# Sequence changes in a nanobody against the protease adaptor ClpS: a stepwise computational record

## Target, starting design and site

The target was the ATP-dependent Clp protease adaptor ClpS from a member of the Armatimonadota; ClpS proteins are known for delivering substrates to the Clp protease. All structures and changes in affinity described here are the output of computational models, and none was observed in an experiment.

Target sequence: MSVAEMRTGTATDERQDTGTDAGLTLPRKVVLHNCSCHTFQQVIVALVKSLNMSTDQAEQLAWMVHLTGAAVVYEGDVERCELIASQIEAWAGPGSTGLPLKVTVEE

The binder was a nanobody, a single antibody domain that contacts its target mainly through three loops, CDR1, CDR2 and CDR3.

Starting design: QVQLVESGGGLVQAGGSLRLSCAASGSTSTIIGTGWYRQAPGKERELVAAIQSRGGRTYYADSVKGRFTISRDNAKNTVYLQMNSLKPEDTAVYYCAAYTLTATEPYWGQGTQVTVSS

Predicted structure:
């Protein structure tokens, strides 16, 4: 292996040849799902705290989740989506059944 | 607590119109949204229309879009369902439901019968 060729491919310009970019090439969606297990207030608090959205925005999203079964509440890279989903579950806490609020990270 | 009273149902010829009313009393300031549901014999209860208390955002089932209009009179704490161009398949018991901030289940009215004859 020639030393010159290895040097040019190391840090500045070489990407993984796997067809995968570890950065932001595949956006993900945080999807909040309806349940009868949490109050609107619990859902609103979880959205405000996890996404720093206004109370009005959070109420509108909670209403849409109720009416349509699910709504996208955030879209971005996978690591950010996983963090936000975890934060939503944590802030909402267990529902009336003892189960967490259903939040998924989807393509 | 919230109490709901529906009114305005009845018998109507196909192509006709009815206006349903849902009057709320009690802790009405806690209501964040109101929906109209219907249940025909042998079928499951289905959402027909809904209105958010703040901002007035509305939702309609596809089967009623363009024919039904939901609205709210804030002074009377009453939500209306204007039903135009009625069809026999609109025959059902119509229920209103009020969703509150702190409850996991809505409050239901007793229902009002709508019968559309051909």
């Amino acid at each position: 292996m020639s030393v010159a060729e290895m040097r040019t491919g190391t840090a500045t310009d070489e990407r993984q040849d796997t067809g995968t970019d570890a950065g932001l090439t595949l956006p993900r969606k945080v999807v909040l799902h309806n349940c009868s297990c949490h109050t609107f207030q619990q859902v609103i608090v979880a959205l405000v705290k996890s996404l720093n959205m206004s109370t009005d925005q959070a109420e509108q999203l909670a209403w849409m989740v109720h009416l349509t079964g699910a709504a996208v509440v955030y879209e971005g890279d996978v690591e950010r989506c996983e963090l936000i989903a975890s934060q939503i579950e944590a802030w909402a806490g267990p529902g009336s059944t003892g189960l967490p609020l259903k939040v998924t990270v989807e393509e | 607590q919230v109490q709901l009273v529906e009114s305005g149902g009845g018998l109507v010829q196909a192509g006709g119109s009815l206006r349903l009313s849902c009057a709320a009393s009690g802790s009405t300031s806690t209501i964040i949204g109101t929906g109209w549901y219907r249940q025909a014999p042998g079928k499951e209860r289905e959402l027909v229309a809904a209105i958010q208390s703040r901002g007035g955002r509305t939702y309609y089932a596809d089967s009623v879009k363009g024919r039904f209009t939901i609205s709210r009179d804030n002074a009377k704490n009453t939500v209306y369902l204007q039903m135009n161009s009625l069809k026999p398949e609109d025959t059902a018991v119509y229920y209103c439901a009020a969703y509150t901030l702190t409850a996991t289940e809505p409050y239901w009215g007793q229902g009002t019968q709508v019968t559309v004859s051909s």

Residues are numbered sequentially along each chain as shown, not by an antibody scheme.

The site on ClpS combined a loop, S36 to T39, with helical residues F40, Q41, I44, T55, D56, E59, Q60, W63, H66, L67 and T68. It offered exposed aromatic and aliphatic surface, chiefly F40, W63 and L67, beside an acidic patch formed by D56 and E59.

In the starting model, binder I32 (CDR1) lay against target F40. In CDR2, Q52 contacted W63, A50 and Y59 contacted L67, and R54 formed a salt bridge with D56. In CDR3, Y99 contacted F40, W63 and H66 and hydrogen-bonded to H66, L101 paired through its backbone with the backbone of F40 and Q41 while its side chain contacted both, and T104 rested on H38 and T39.

Each step below was compared with the best design so far, which at first was the starting design.

## 1. Q52M

Q52M, a single CDR2 replacement, was predicted to be tolerated, with affinity essentially unchanged, and it was not carried forward. Q52 had contacted target W63; M52 kept that contact and added E59 and Q60. Methionine is less polar than glutamine and suits an aromatic neighbor, but the extra contacts brought no predicted gain.

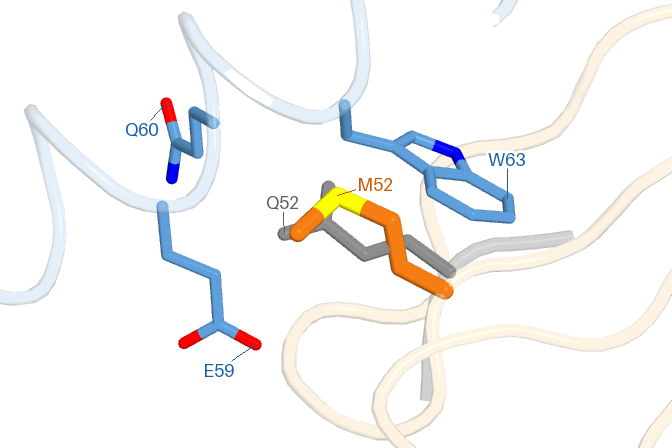
Close-up of Q52M with target residues E59, Q60 and W63; the old side chain is gray, the new one orange and the target's residues blue. These views use one predicted model apiece and draw its polar contacts as dashes; the text goes by what most predictions agree on, which may be fewer bonds.

## 2. I32A and Y99F

I32A in CDR1 and Y99F in CDR3 were made together, and the pair was expected to reduce affinity; the best design so far stayed as it was. A32 still touched target F40, but with a smaller side chain. F99 lost the hydrogen bond to H66 and the contacts with F40 and W63, shifting to H66 and L67. The missing tyrosine hydroxyl probably explains the lost hydrogen bond, though the two replacements cannot be judged separately.

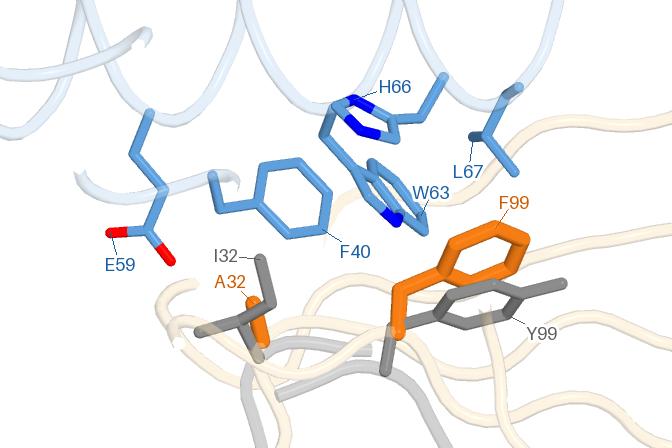
Close-up of I32A and Y99F with target residues F40, E59, W63, H66 and L67.

## 3. L101A and T102A

With L101A and T102A, neighbors in CDR3, predicted affinity fell, and neither was kept. The backbone pairing of residue 101 with target F40 and Q41 survived, but the side-chain contacts of L101 with those residues disappeared. T102 had made only marginal contact with T39 and Q41. The likeliest reason is that alanine was too small to cover the surface leucine had covered, although T102A may have contributed.

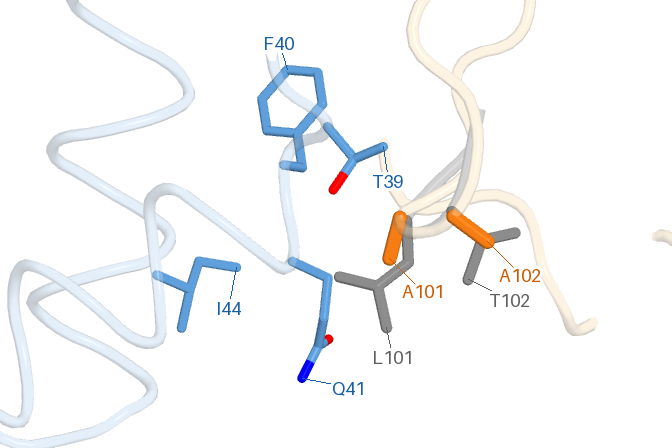
Close-up of L101A and T102A with target residues T39, F40, Q41 and I44.

## 4. E105P

E105P, alone at the end of CDR3, was predicted to bind more tightly and became the best design so far. E105 had only grazed target S36, and P105 made no lasting contact at all. Elsewhere, L101 lost its side-chain contact with F40 and T104 its contact with H38. The contacts therefore do not explain the predicted gain.

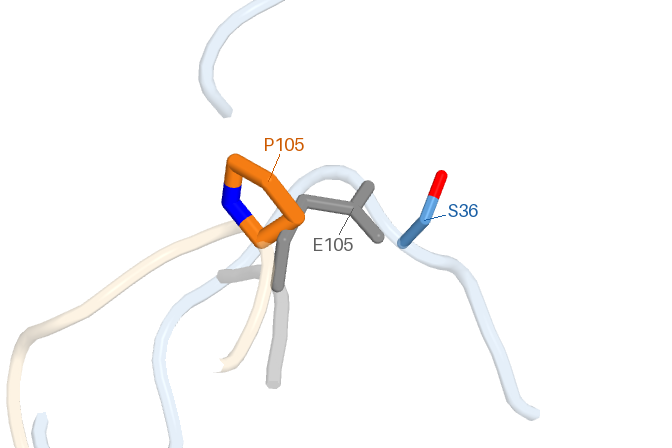
Close-up of E105P with target residue S36.

## 5. G33D, Q52M and G55L

G33D in CDR1 was combined with Q52M and G55L in CDR2, and the predicted effect was positive, so all three were carried forward. D33 hydrogen-bonded to target W63 and H66 and lay against W63, where glycine had offered no side chain. M52 contacted E59 and W63, and L55 reached D56. Binder R57 and Y59 also gained contact with W63, whereas Y99 lost its contact with W63 and its hydrogen bond to H66. Denser coverage of W63 is a plausible reason for the gain. Q52M alone had been neutral in the starting design, but the shares of the three replacements remain unknown.

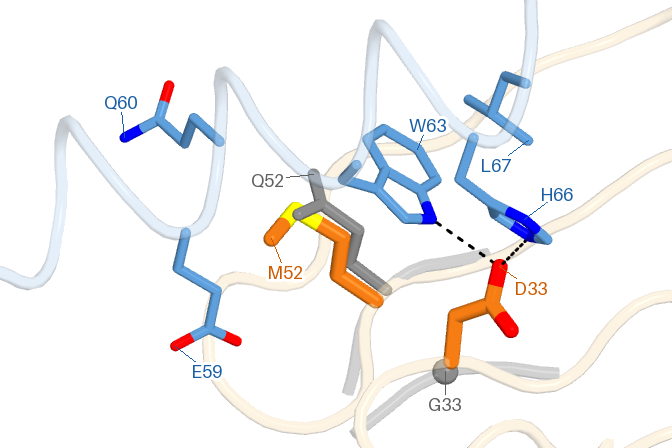
Close-up of G33D and Q52M with target residues E59, Q60, W63, H66 and L67.

## 6. L55V and L101E

L55V in CDR2 and L101E in CDR3 were predicted to be severely damaging together, and both were dropped. E101 lost the backbone pairing with target F40 and Q41 along with the leucine's contacts. V55 no longer reached D56, and the salt bridge between binder R54 and D56 was also gone. A charged glutamate probably suited the area around F40 poorly, but the pair does not show how much each replacement cost.

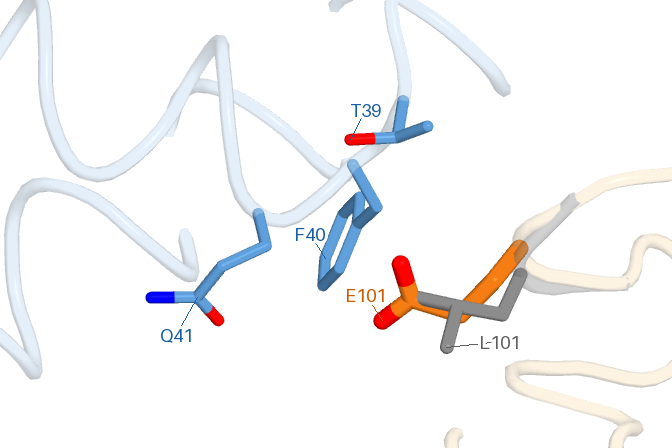
Close-up of L101E, with the old binder laid onto the new pose, and target residues T39, F40 and Q41.

## 7. T34I and T104I

T34I in CDR1 and T104I in CDR3 were together expected to enhance affinity, and they joined the best design so far. Residue 34 had no lasting target contact before or after. T104 had touched only target T39, while I104 spread over S36, C37, H38 and T39. The larger, greasier isoleucine may have covered this loop better, though an indirect effect of T34I cannot be excluded.

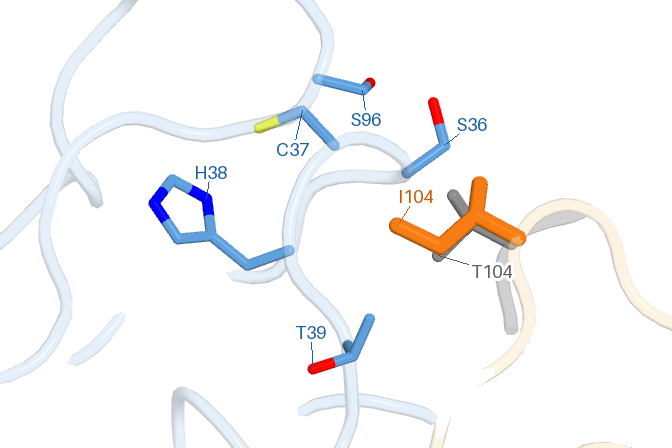
Close-up of T104I with target residues S36, C37, H38, T39 and S96.

## 8. I32L, A50Q and T58I

I32L in CDR1, together with A50Q and T58I in CDR2, was predicted to bind far more weakly, and none was kept. Beforehand, I32 had contacted target F40 and E59, while A50 and T58 made slight contact near W63. The model could not place the variant reliably on ClpS, so there are no new contacts to compare. A larger, polar glutamine in place of the small A50 may have been hard to accommodate, but the contacts cannot confirm this.

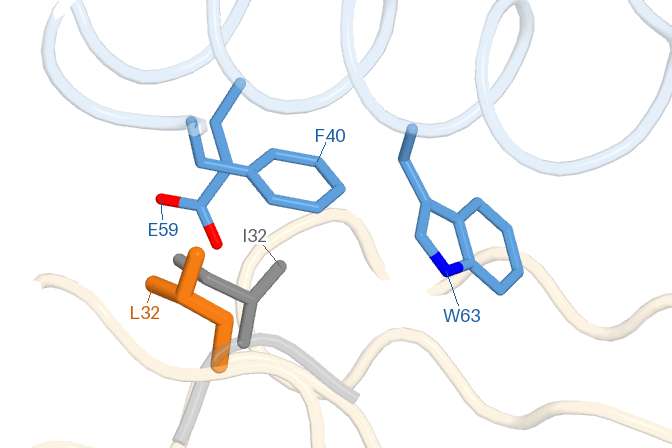
Close-up of I32L, with the variant laid onto the earlier design's pose, and target residues F40, E59 and W63.

## 9. R57K, Y59W and P105E

R57K and Y59W in CDR2 were made alongside P105E, which restored the original CDR3 glutamate. Predicted affinity rose, and all three were carried forward. K57 kept its contact with target W63 and lay against Q60, in place of arginine's hydrogen bond to Q60. W59 stayed on W63 and L67, and residue 105 again had no lasting contact. Tryptophan's larger aromatic surface may have helped beside W63 and L67, but no replacement was tested alone, and some neighboring contacts were lost.

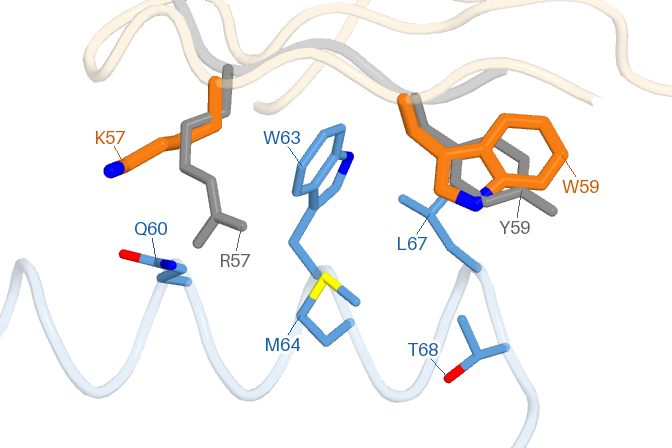
Close-up of R57K and Y59W with target residues Q60, W63, M64, L67 and T68.

## 10. D33G, M52L and R54S

D33G in CDR1, with M52L and R54S in CDR2, was expected to reduce affinity greatly, and the best design so far was retained. G33 lost the aspartate's hydrogen bond to target W63. L52 kept all of the methionine's contacts, with E59, Q60 and W63. S54 gave up the salt bridges with D56 and E59, keeping only a hydrogen bond to E59. Losing the positive charge opposite two acidic residues is a likely part of the cost, shared in unknown proportion with D33G.

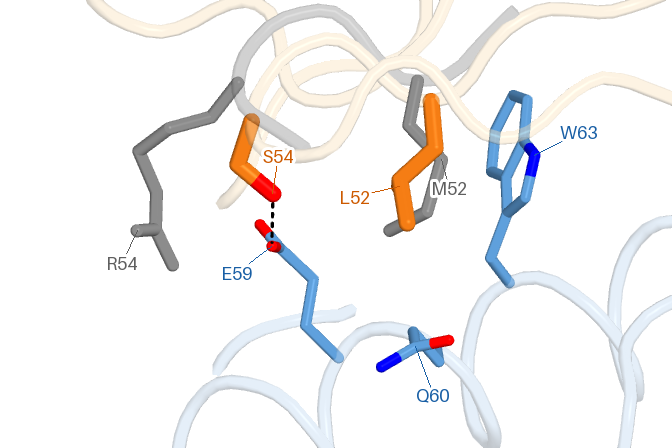
Close-up of M52L and R54S, with the old binder laid onto the new pose, and target residues E59, Q60 and W63.

## 11. D33G, K57R and I104T

D33G, K57R in CDR2 and I104T in CDR3, each a return to the starting residue, carried a large predicted penalty and were not kept. The hydrogen bond from D33 to target W63 disappeared again. R57 regained a hydrogen bond to Q60 but left W63, as did W59. T104 still touched S36, H38 and T39. Lost interactions around W63 probably mattered, though the step cannot single out one replacement.

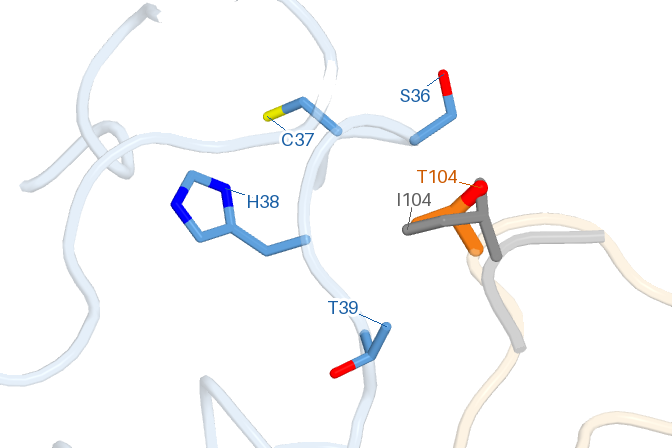
Close-up of I104T with target residues S36, C37, H38 and T39.

## 12. R54L, T100L and L101F

R54L in CDR2 was joined by T100L and L101F in CDR3, and the combination was predicted to be strongly damaging, so it was dropped. L54 touched target E59 but could not form the arginine's salt bridges with D56 and E59. Residue 100 remained marginal, near F40. F101 kept its backbone pairing with Q41 but lost that with F40, and its side chain turned toward Q41 and I44. The lost charge of R54 is a reasonable partial explanation.

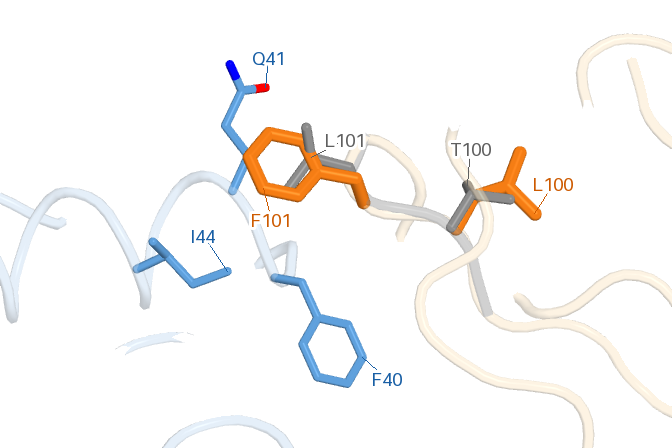
Close-up of T100L and L101F with target residues F40, Q41 and I44.

## 13. M52P

For M52P, a single CDR2 replacement, the predicted effect was negative, and methionine stayed. P52 touched only target W63, whereas M52 had also contacted E59 and Q60. Nearby, K57 lost its contacts with Q60 and W63, and W59 lost W63. Proline's shorter, more rigid side chain probably covered this surface less well.

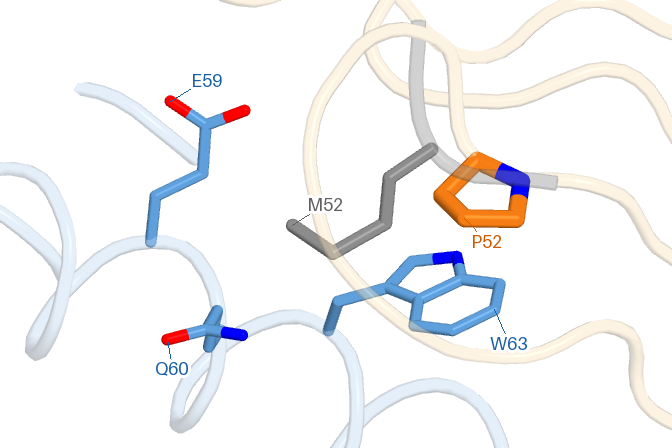
Close-up of M52P with target residues E59, Q60 and W63.

## 14. M52P, R54S and W59Y

M52P, R54S and W59Y, all in CDR2, were together predicted to bind much more weakly, and none was carried forward. P52 again touched only target W63. S54 lost both salt bridges, with D56 and E59, and Y59 held L67 but not W63. M52P had already been unfavorable alone; the absence of arginine's charge probably added to the loss, while the share of W59Y is unclear.

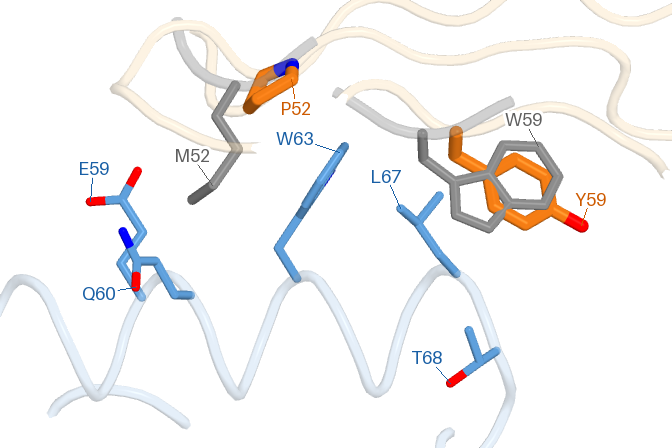
Close-up of M52P and W59Y with target residues E59, Q60, W63, L67 and T68.

## 15. A50G and R54K

A50G and R54K, both in CDR2, were predicted to weaken binding, and the best design so far did not change. K54 kept a salt bridge with target D56 but lost the one with E59. G50 retained slight contact with W63 and lost its touch on L67. Lysine preserves the positive charge, yet it apparently could not serve both acidic residues here; A50G may also have contributed.

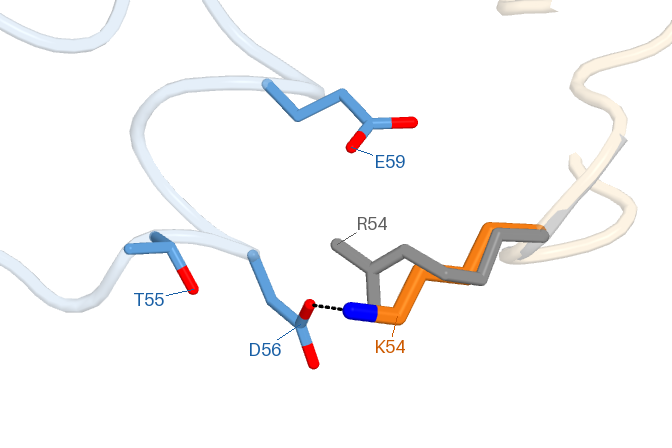
Close-up of R54K with target residues T55, D56 and E59.

## 16. L101S

L101S, a single CDR3 replacement, left predicted affinity about where it was and was not adopted. S101 kept the backbone pairing with target Q41 but lost the pairing with F40 and the side-chain contacts with both residues. The small, polar serine was thus tolerated despite fewer contacts, which suggests that the leucine side chain contributed little net affinity in this design.

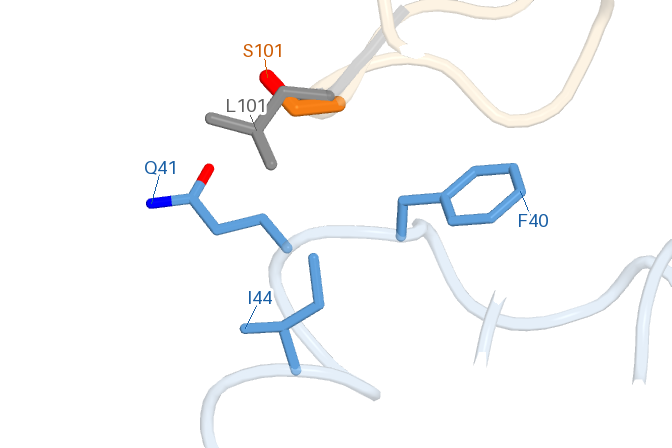
Close-up of L101S with target residues F40, Q41 and I44.

## 17. I51L, M52Y and L55F

I51L, M52Y and L55F, all in CDR2, were expected to reduce affinity sharply, and none was kept. Y52 gained a hydrogen bond to target E59 and still touched W63, but lost Q60. F55 reached both D56 and Q60, and residue 51 stayed marginal. Around them, I32 lost E59, K57 lost Q60 and W59 lost W63. The bulkier aromatic side chains may have disturbed their neighbors, though the replacements were not separated.

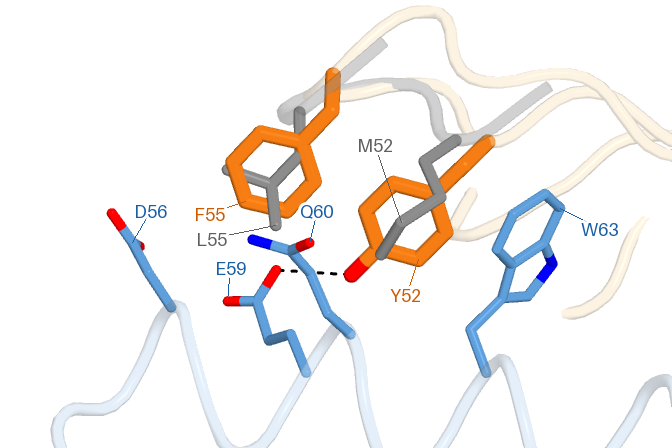
Close-up of M52Y and L55F with target residues D56, E59, Q60 and W63.

## Final design

The best design overall was the one reached at step 9. It differed from the starting design by G33D, T34I, Q52M, G55L, R57K, Y59W and T104I, and was predicted to bind far more tightly, with a confidently modelled interface.

Final design: QVQLVESGGGLVQAGGSLRLSCAASGSTSTIIDIGWYRQAPGKERELVAAIMSRLGKTWYADSVKGRFTISRDNAKNTVYLQMNSLKPEDTAVYYCAAYTLTAIEPYWGQGTQVTVSS

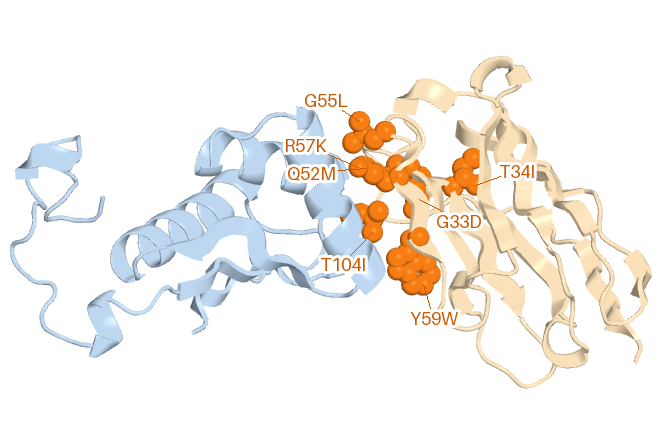
The whole final complex, with the target in pale blue, the binder in pale orange and the side chains that differ from the start shown as orange spheres.

## What this target wants from a binder

The predictions favored a binder that surrounded target W63 and met the acidic patch beside it with positive charge. At position 54, arginine spanned D56 and E59. Serine, leucine and lysine there all appeared in weaker variants, always with other replacements, so the case for arginine is consistent but not isolated.

Around W63, the final design used D33, M52, K57 and W59. At position 52, methionine was no better than glutamine when first tested alone, but proline was clearly unfavorable in the later design. Leucine and tyrosine appeared only in much weaker combinations. An aspartate at 33, a lysine at 57 and a large aromatic at 59 were each favored only as parts of combinations. L55, beside D56, carries the same doubt; valine and phenylalanine there came with large losses.

Along the loop from C37 to T39, a bulky aliphatic residue at 104 was favored, again without isolation. Near F40, the predictions favored keeping I32 and Y99, whose replacements were tested only together or with others. At 101, backbone pairing with Q41 seemed worth preserving. The side chain was less critical, since serine was tolerated, but glutamate coincided with loss of the pairing and is best avoided. Position 50 is best left as a small alanine, although neither glycine nor glutamine was tested alone there.

Position 105 offers a caution. Proline helped in the starting design, yet glutamate returned in the best one, and neither made lasting contact. Contacts alone did not account for every predicted change, and combined replacements should not be read as separate lessons.